The target was preprotein translocase subunit SecA from Burkholderia, or possibly one domain of it: MMLTPHELSTLLCVARSPEGVDVANPEFASLVEMGLAMTVDRGQPSVPGSLLTSRGRALLERIACARASGARRH

The starting binder was an antibody Fv: VH: EVQLVQSGAEVKKPGESLKISCKGSGYSSSSPEIGWVRQMPGKGLEWMGIINISTSAKRYSPSFQGQVTISADKSITTAYLQWSSLKASDTAMYYCARVMTESGSSAYDLWGQGTLVTVSS VL: DIVMTQTPLSSPVTLGQPASISCRSSQSLVDVIGILMLSWLQQRPGQPPRLLIYEGSKRASGVPDRFSGSGAGTDFTLKISRVEAEDVGVYYCMQTVRQPLTFGGGTKVEIK

Residues were numbered sequentially along each chain, not by an antibody scheme. The site included two helical stretches of the target, V32–M34 and S54–R62, along with strand residues M38–V40 and L51 and the N-terminal M1–L3. The heavy chain met the strand at target M38 and the region around target S54, while the light chain reached target E33, R55, L59, R62 and the N-terminus. All structures and outcomes reflect how a predictive model saw the interface, and none was measured experimentally.

The first design made light I33→L in CDR-L1, where the isoleucine lay against target L59 and R62. Predicted binding was essentially unchanged, and the starting Fv remained the current lead. Leucine touched the same residues, suggesting that either branching pattern fitted this surface.

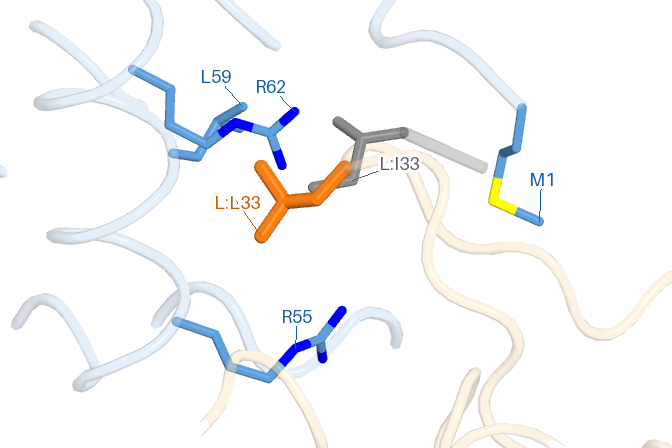
Light I33→L near target L59 and R62, with the old side chain in gray, the new one in orange and target residues in blue. Each close-up shows one of several predicted models, with close polar atoms joined by dashes; a bond that most other predictions lack is treated as absent in the text.

Light R98→D replaced a CDR-L3 arginine that rested on target E33 and formed a salt bridge with it. The mutation was predicted to weaken binding and was dropped. The complex could no longer be modelled with confidence, plausibly because an attractive charge pair had become a repulsive one.

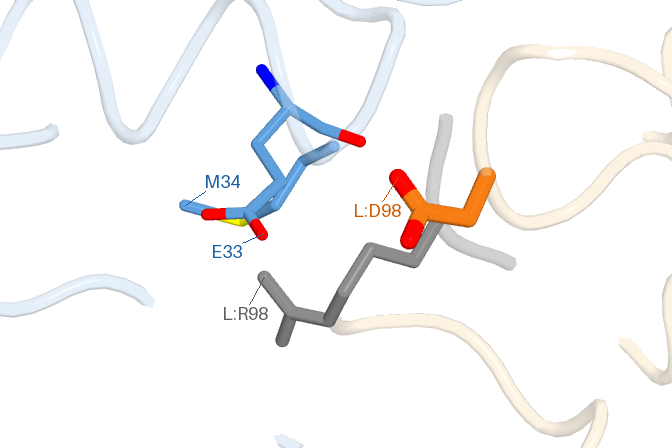
Light R98→D beside target E33 and M34.

In CDR-H2, heavy N52→D altered an asparagine that only grazed target M38. This design was on a par with the current lead as a predicted binder and did not replace it. The aspartate made no consistent contact, so its charge probably mattered little here.

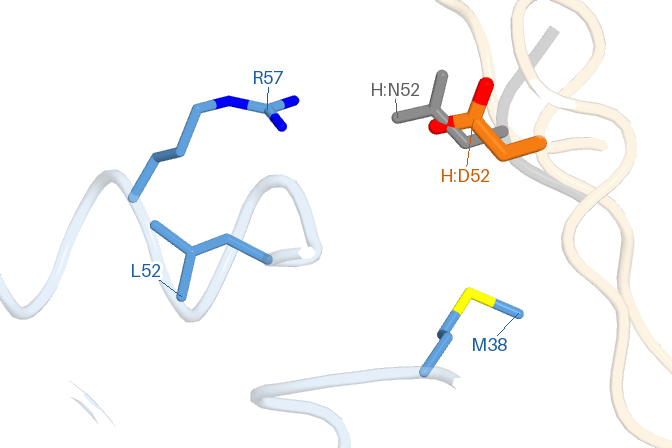
Heavy N52→D with target M38, L52 and R57.

Heavy G104→Y put an aromatic ring in CDR-H3, where glycine had just brushed target R55. The result was a better predicted binder and became the current lead. The tyrosine lay across target R55, A58, L59 and R62. Target R55 also gained hydrogen bonds to heavy S106 and the backbone of light T96, while losing its salt bridge to light D31. The ring probably helped by covering a helix face that glycine had left open.

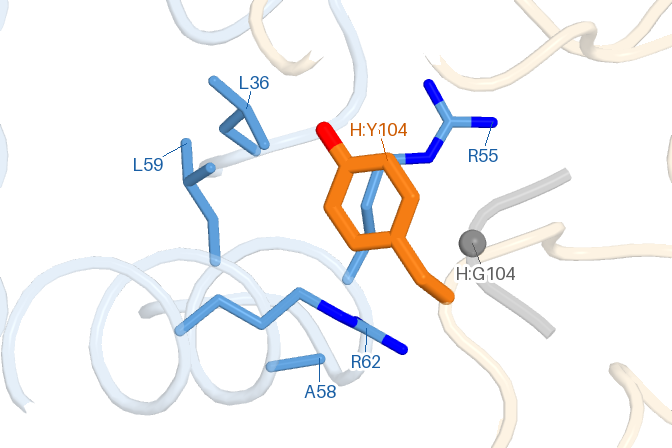
Heavy G104→Y against target R55, A58, L59 and R62.

Heavy Y104→F then removed the hydroxyl from the ring spanning those residues. Predicted binding weakened, so tyrosine was kept. Phenylalanine still touched target A58 and R62, and its backbone hydrogen-bonded to target R55, but packing against target R55 and L59 was lost. The bonds from heavy S106 and light T96 also disappeared, while the light D31 salt bridge returned. The hydroxyl may have helped to seat the ring, although no hydrogen-bond partner for it was evident.

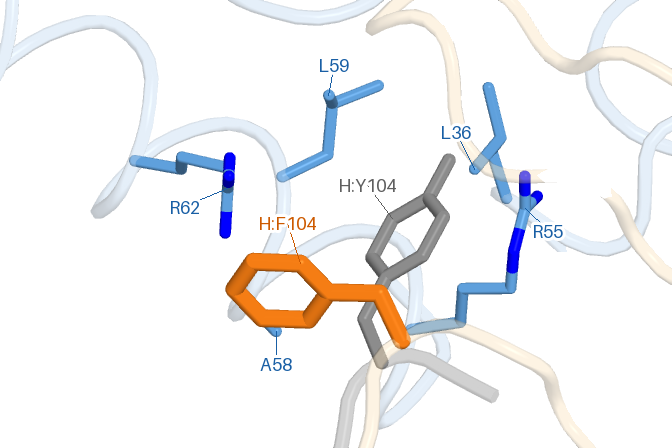
Heavy Y104→F with target R55, A58, L59 and R62.

Heavy S106→E exchanged the serine hydrogen-bonded to target R55 for an acid. This gave a poorer predicted binder, which was set aside. The glutamate leaned on target R55 without forming a salt bridge, and light D31 paired with that arginine instead. The longer side chain may have lacked room to align its carboxylate, since opposite charges also need suitable geometry.

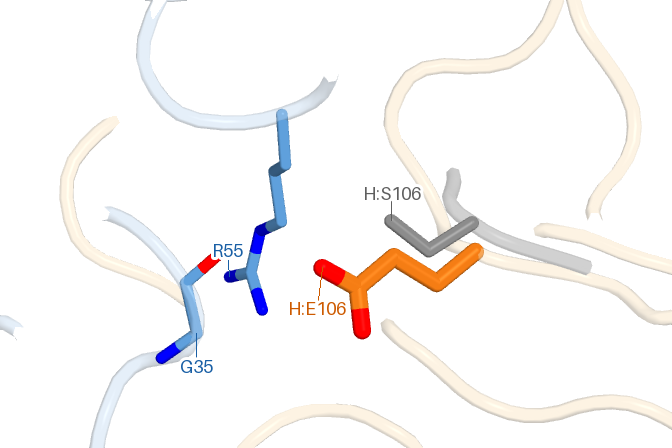
Heavy S106→E near target G35 and R55.

Light V32→Y enlarged a CDR-L1 valine nestled among target M1, M2, L3 and L59. It was predicted to weaken binding and was not retained. Tyrosine reached target I63 but left target M1. Elsewhere, heavy Y104 lost target R62, light I33 lost target L59, and heavy S106 lost its hydrogen bond. The bulky ring probably nudged its neighbours out of position.

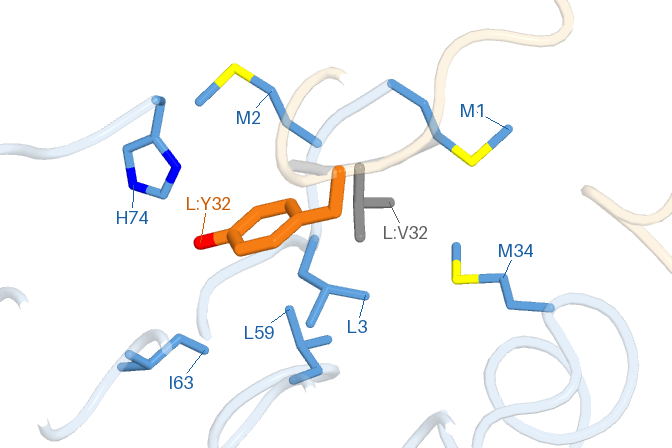
Light V32→Y among target M1, M2, L3, L59 and I63.

The next design combined light D31→E + light I35→T + light Q99→L. In the current lead, light D31 and I35 skimmed target M1 and R62, respectively, and light Q99 shared a backbone-to-backbone hydrogen bond with target E33. The combination was a poorer predicted binder and was discarded. Light T35 hydrogen-bonded to target R62, but light E31 had no stable partner and light L99 only brushed target V32 and E33. Loss of the backbone bond may have contributed, though the mutations' effects could not be separated.

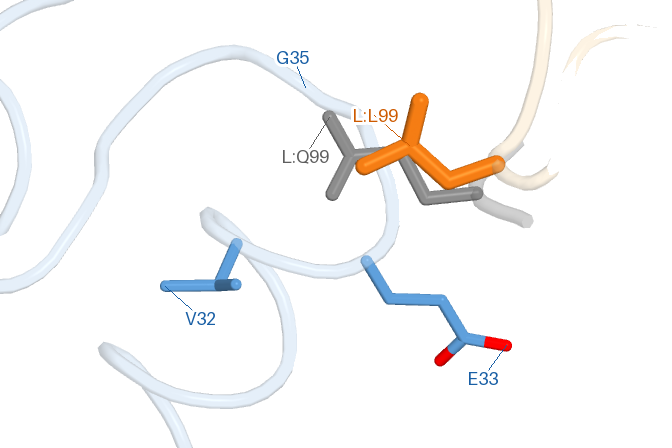
Light Q99→L beside target V32, E33 and G35.

Light Q99→N, made alone, shortened the glutamine whose backbone bonded to target E33. Binding was predicted to weaken, and the current lead stood. Asparagine preserved that bond and added one to the backbone of target V32, while target R55 traded heavy S106 for light D31. These contacts did not clearly explain the decline.

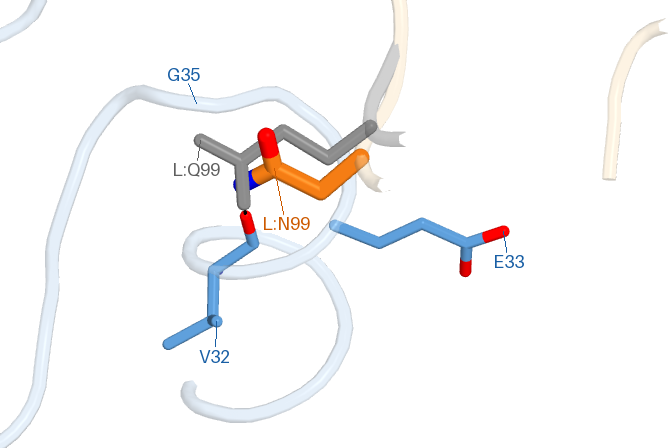
Light Q99→N beside target V32, E33 and G35.

Heavy A57→E + heavy Y104→K + light V97→F changed several loops together. Heavy A57 had sat against target M38 and V40, heavy Y104 had covered the target R55–R62 helix face, and the light V97 backbone had hydrogen-bonded to target R55. This was a far poorer predicted binder and was abandoned. No reliable binding arrangement emerged. An acid on a hydrophobic patch and a lysine between arginines were both plausible liabilities, as was the added bulk in CDR-L3, but none was tested alone.

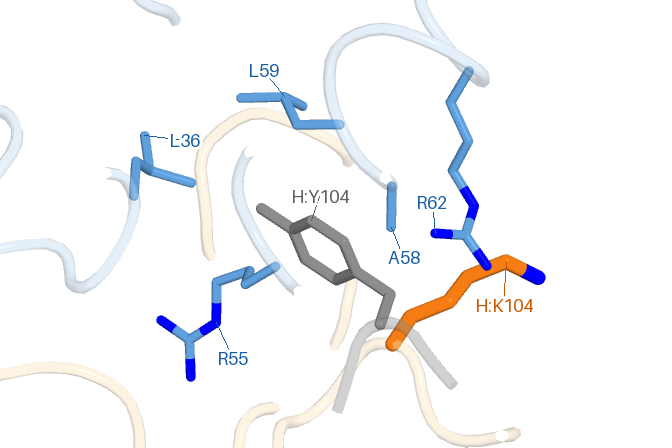
Heavy Y104→K, overlaid on the earlier design's pose, with target R55, A58, L59 and R62.

Heavy Y104→F + heavy S106→R + light V32→Y revisited the ring on the helix, the serine bonded to target R55 and the valine at the target's N-terminus. Together they were predicted to weaken binding greatly, and none was kept. The Fv could not be placed with confidence. The phenylalanine and tyrosine substitutions had each been unfavourable alone, and an arginine beside target R55 may have added repulsion.

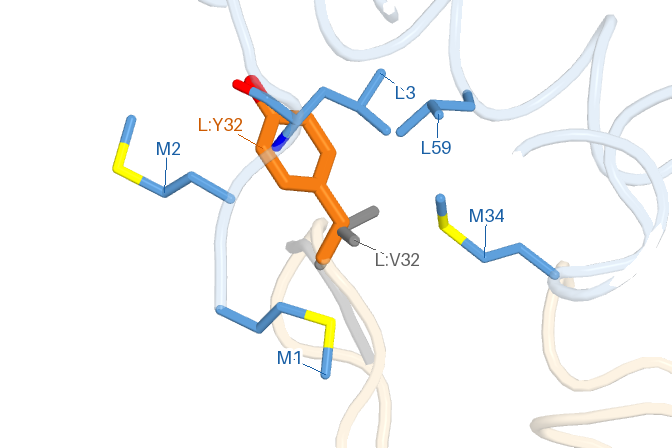
Light V32→Y, overlaid on the earlier design's pose, with target M1, M2, L3 and L59.

Heavy S31→G removed a CDR-H1 side chain that had no regular contact with the target. Predicted binding stayed about level, and serine was retained. Glycine made no steady contact either, yet target R55 again switched from heavy S106 to light D31. That switch alone was therefore unlikely to explain the earlier declines.

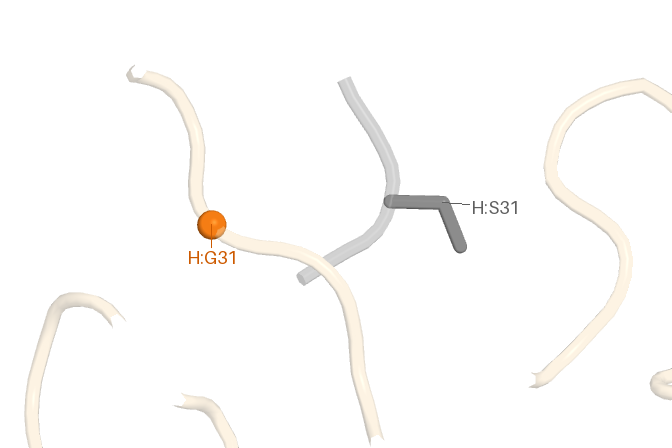
Heavy S31→G, with the old binder overlaid on the new pose and no target residue near enough to draw.

Heavy S54→D introduced an acid at a CDR-H2 position that likewise had no lasting target contact. The mutation was predicted to strengthen binding and joined heavy Y104 in the current lead. The aspartate found no consistent partner, and heavy Y104 ceased packing against target R62, so the contacts did not account for the gain. Longer-range electrostatics or an effect on loop shape remained possible.

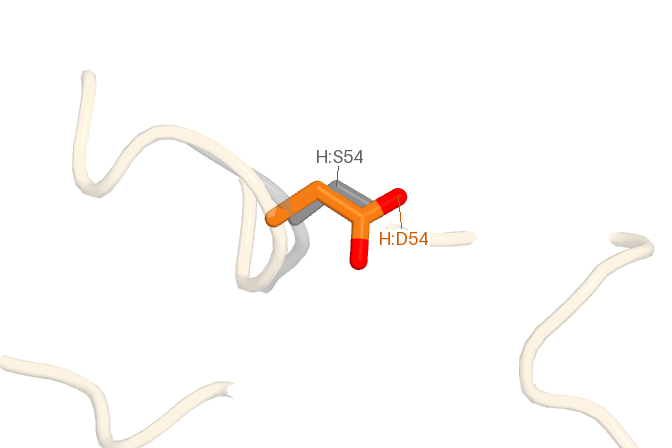
Heavy S54→D, with no target residue near enough to draw.

Light L101→Y replaced a CDR-L3 leucine that did not reliably reach the target. It made no appreciable difference to predicted binding and was left out. Tyrosine only skimmed target G35 and R55, presumably burying too little surface to matter.

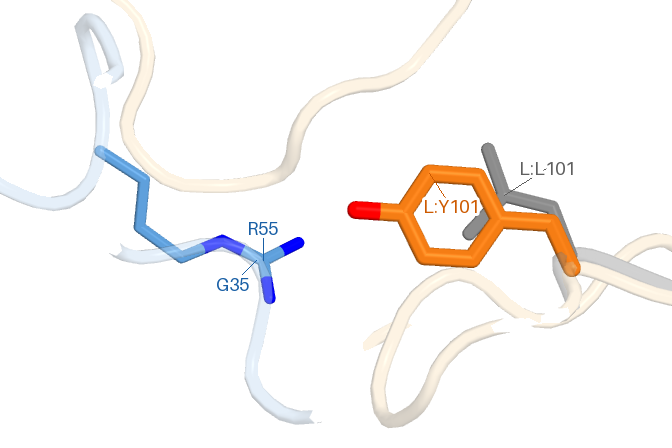
Light L101→Y near target G35 and R55.

Another design carried heavy E33→L + light V32→M + light I33→W. Heavy E33 had lain against target T53 and S54, hydrogen-bonding to both the backbone and side chain of the latter. Light V32 had touched target M2 and L3, and light I33 target L59 and R62. Predicted binding weakened sharply, leaving the current lead in place. No dependable complex was obtained. Leucine could not supply the glutamate's hydrogen bonds, and the larger CDR-L1 residues may have crowded the interface, but their shares of the loss were unresolved.

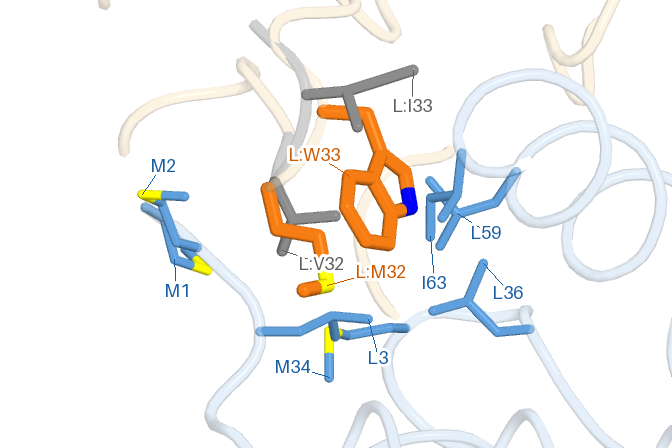
Light V32→M + light I33→W, overlaid on the earlier design's pose, with target M2, L3, L59 and I63.

Heavy N52→D + heavy K58→V + light A60→F altered peripheral positions. Heavy K58 in CDR-H2 had grazed target M38 and T39, whereas heavy N52 and light A60, in CDR-L2, had no persistent contacts in the current lead. This design was a better predicted binder, and all three mutations were carried forward. Heavy V58 kept the same faint contacts, heavy D52 brushed target L51, and light F60 engaged nothing consistently. Such small changes left the gain unexplained. Heavy N52→D had been neutral in the starting Fv, and no single mutation could be credited.

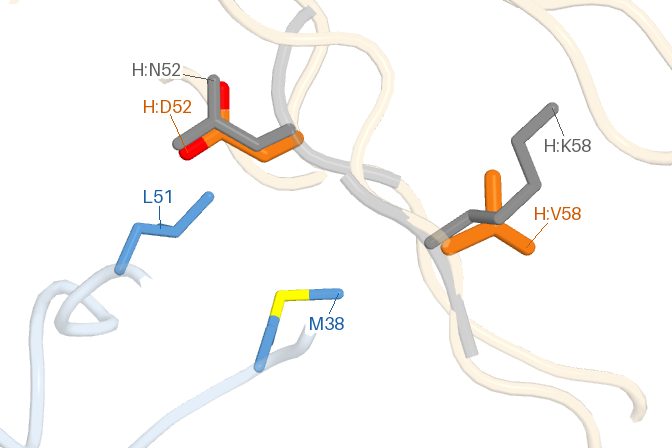
Heavy K58→V + heavy N52→D near target M38 and L51.

The best design overall thus contained heavy N52→D + heavy S54→D + heavy K58→V + heavy G104→Y + light A60→F. It was a far better predicted binder than the starting Fv, and its interface was modelled with moderate confidence. Its sequence was: VH: EVQLVQSGAEVKKPGESLKISCKGSGYSSSSPEIGWVRQMPGKGLEWMGIIDIDTSAVRYSPSFQGQVTISADKSITTAYLQWSSLKASDTAMYYCARVMTESYSSAYDLWGQGTLVTVSS VL: DIVMTQTPLSSPVTLGQPASISCRSSQSLVDVIGILMLSWLQQRPGQPPRLLIYEGSKRFSGVPDRFSGSGAGTDFTLKISRVEAEDVGVYYCMQTVRQPLTFGGGTKVEIK

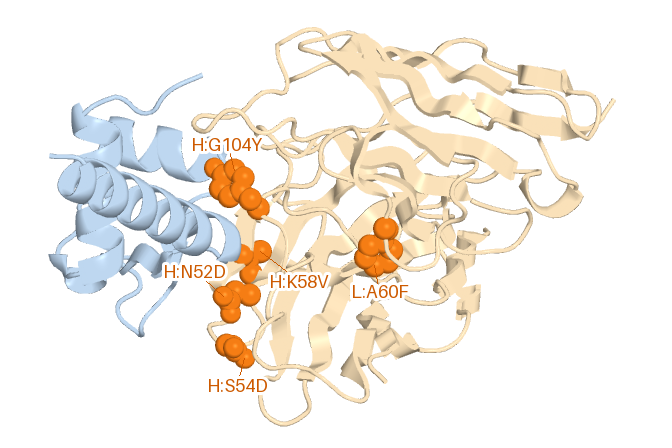
The whole final complex, with the target in pale blue, the binder in pale orange and side chains that differ from the start as orange spheres.

Taken together, the predictions favoured a tyrosine at heavy 104, over glycine or phenylalanine, to cover target R55, A58 and L59. Beside it they favoured modest aliphatic side chains: valine at light 32 for the target's N-terminus, and isoleucine or leucine at light 33 for target L59 and R62. Target E33 was best served by the positive charge of light R98 and the backbone of light Q99, with glutamine preferred to asparagine. Less certainly, because they were changed only in combinations, heavy E33 suited target S54 as a hydrogen-bond acceptor, and the small, nonpolar heavy A57 suited target M38, V40 and L51. Away from the main contacts, the predictions favoured heavy D54 and, as a group, heavy D52, heavy V58 and light F60. They disfavoured an acid facing target E33, an aromatic ring at light 32, glutamate in place of the small heavy S106 and, probably, charged side chains at heavy 57 or 104.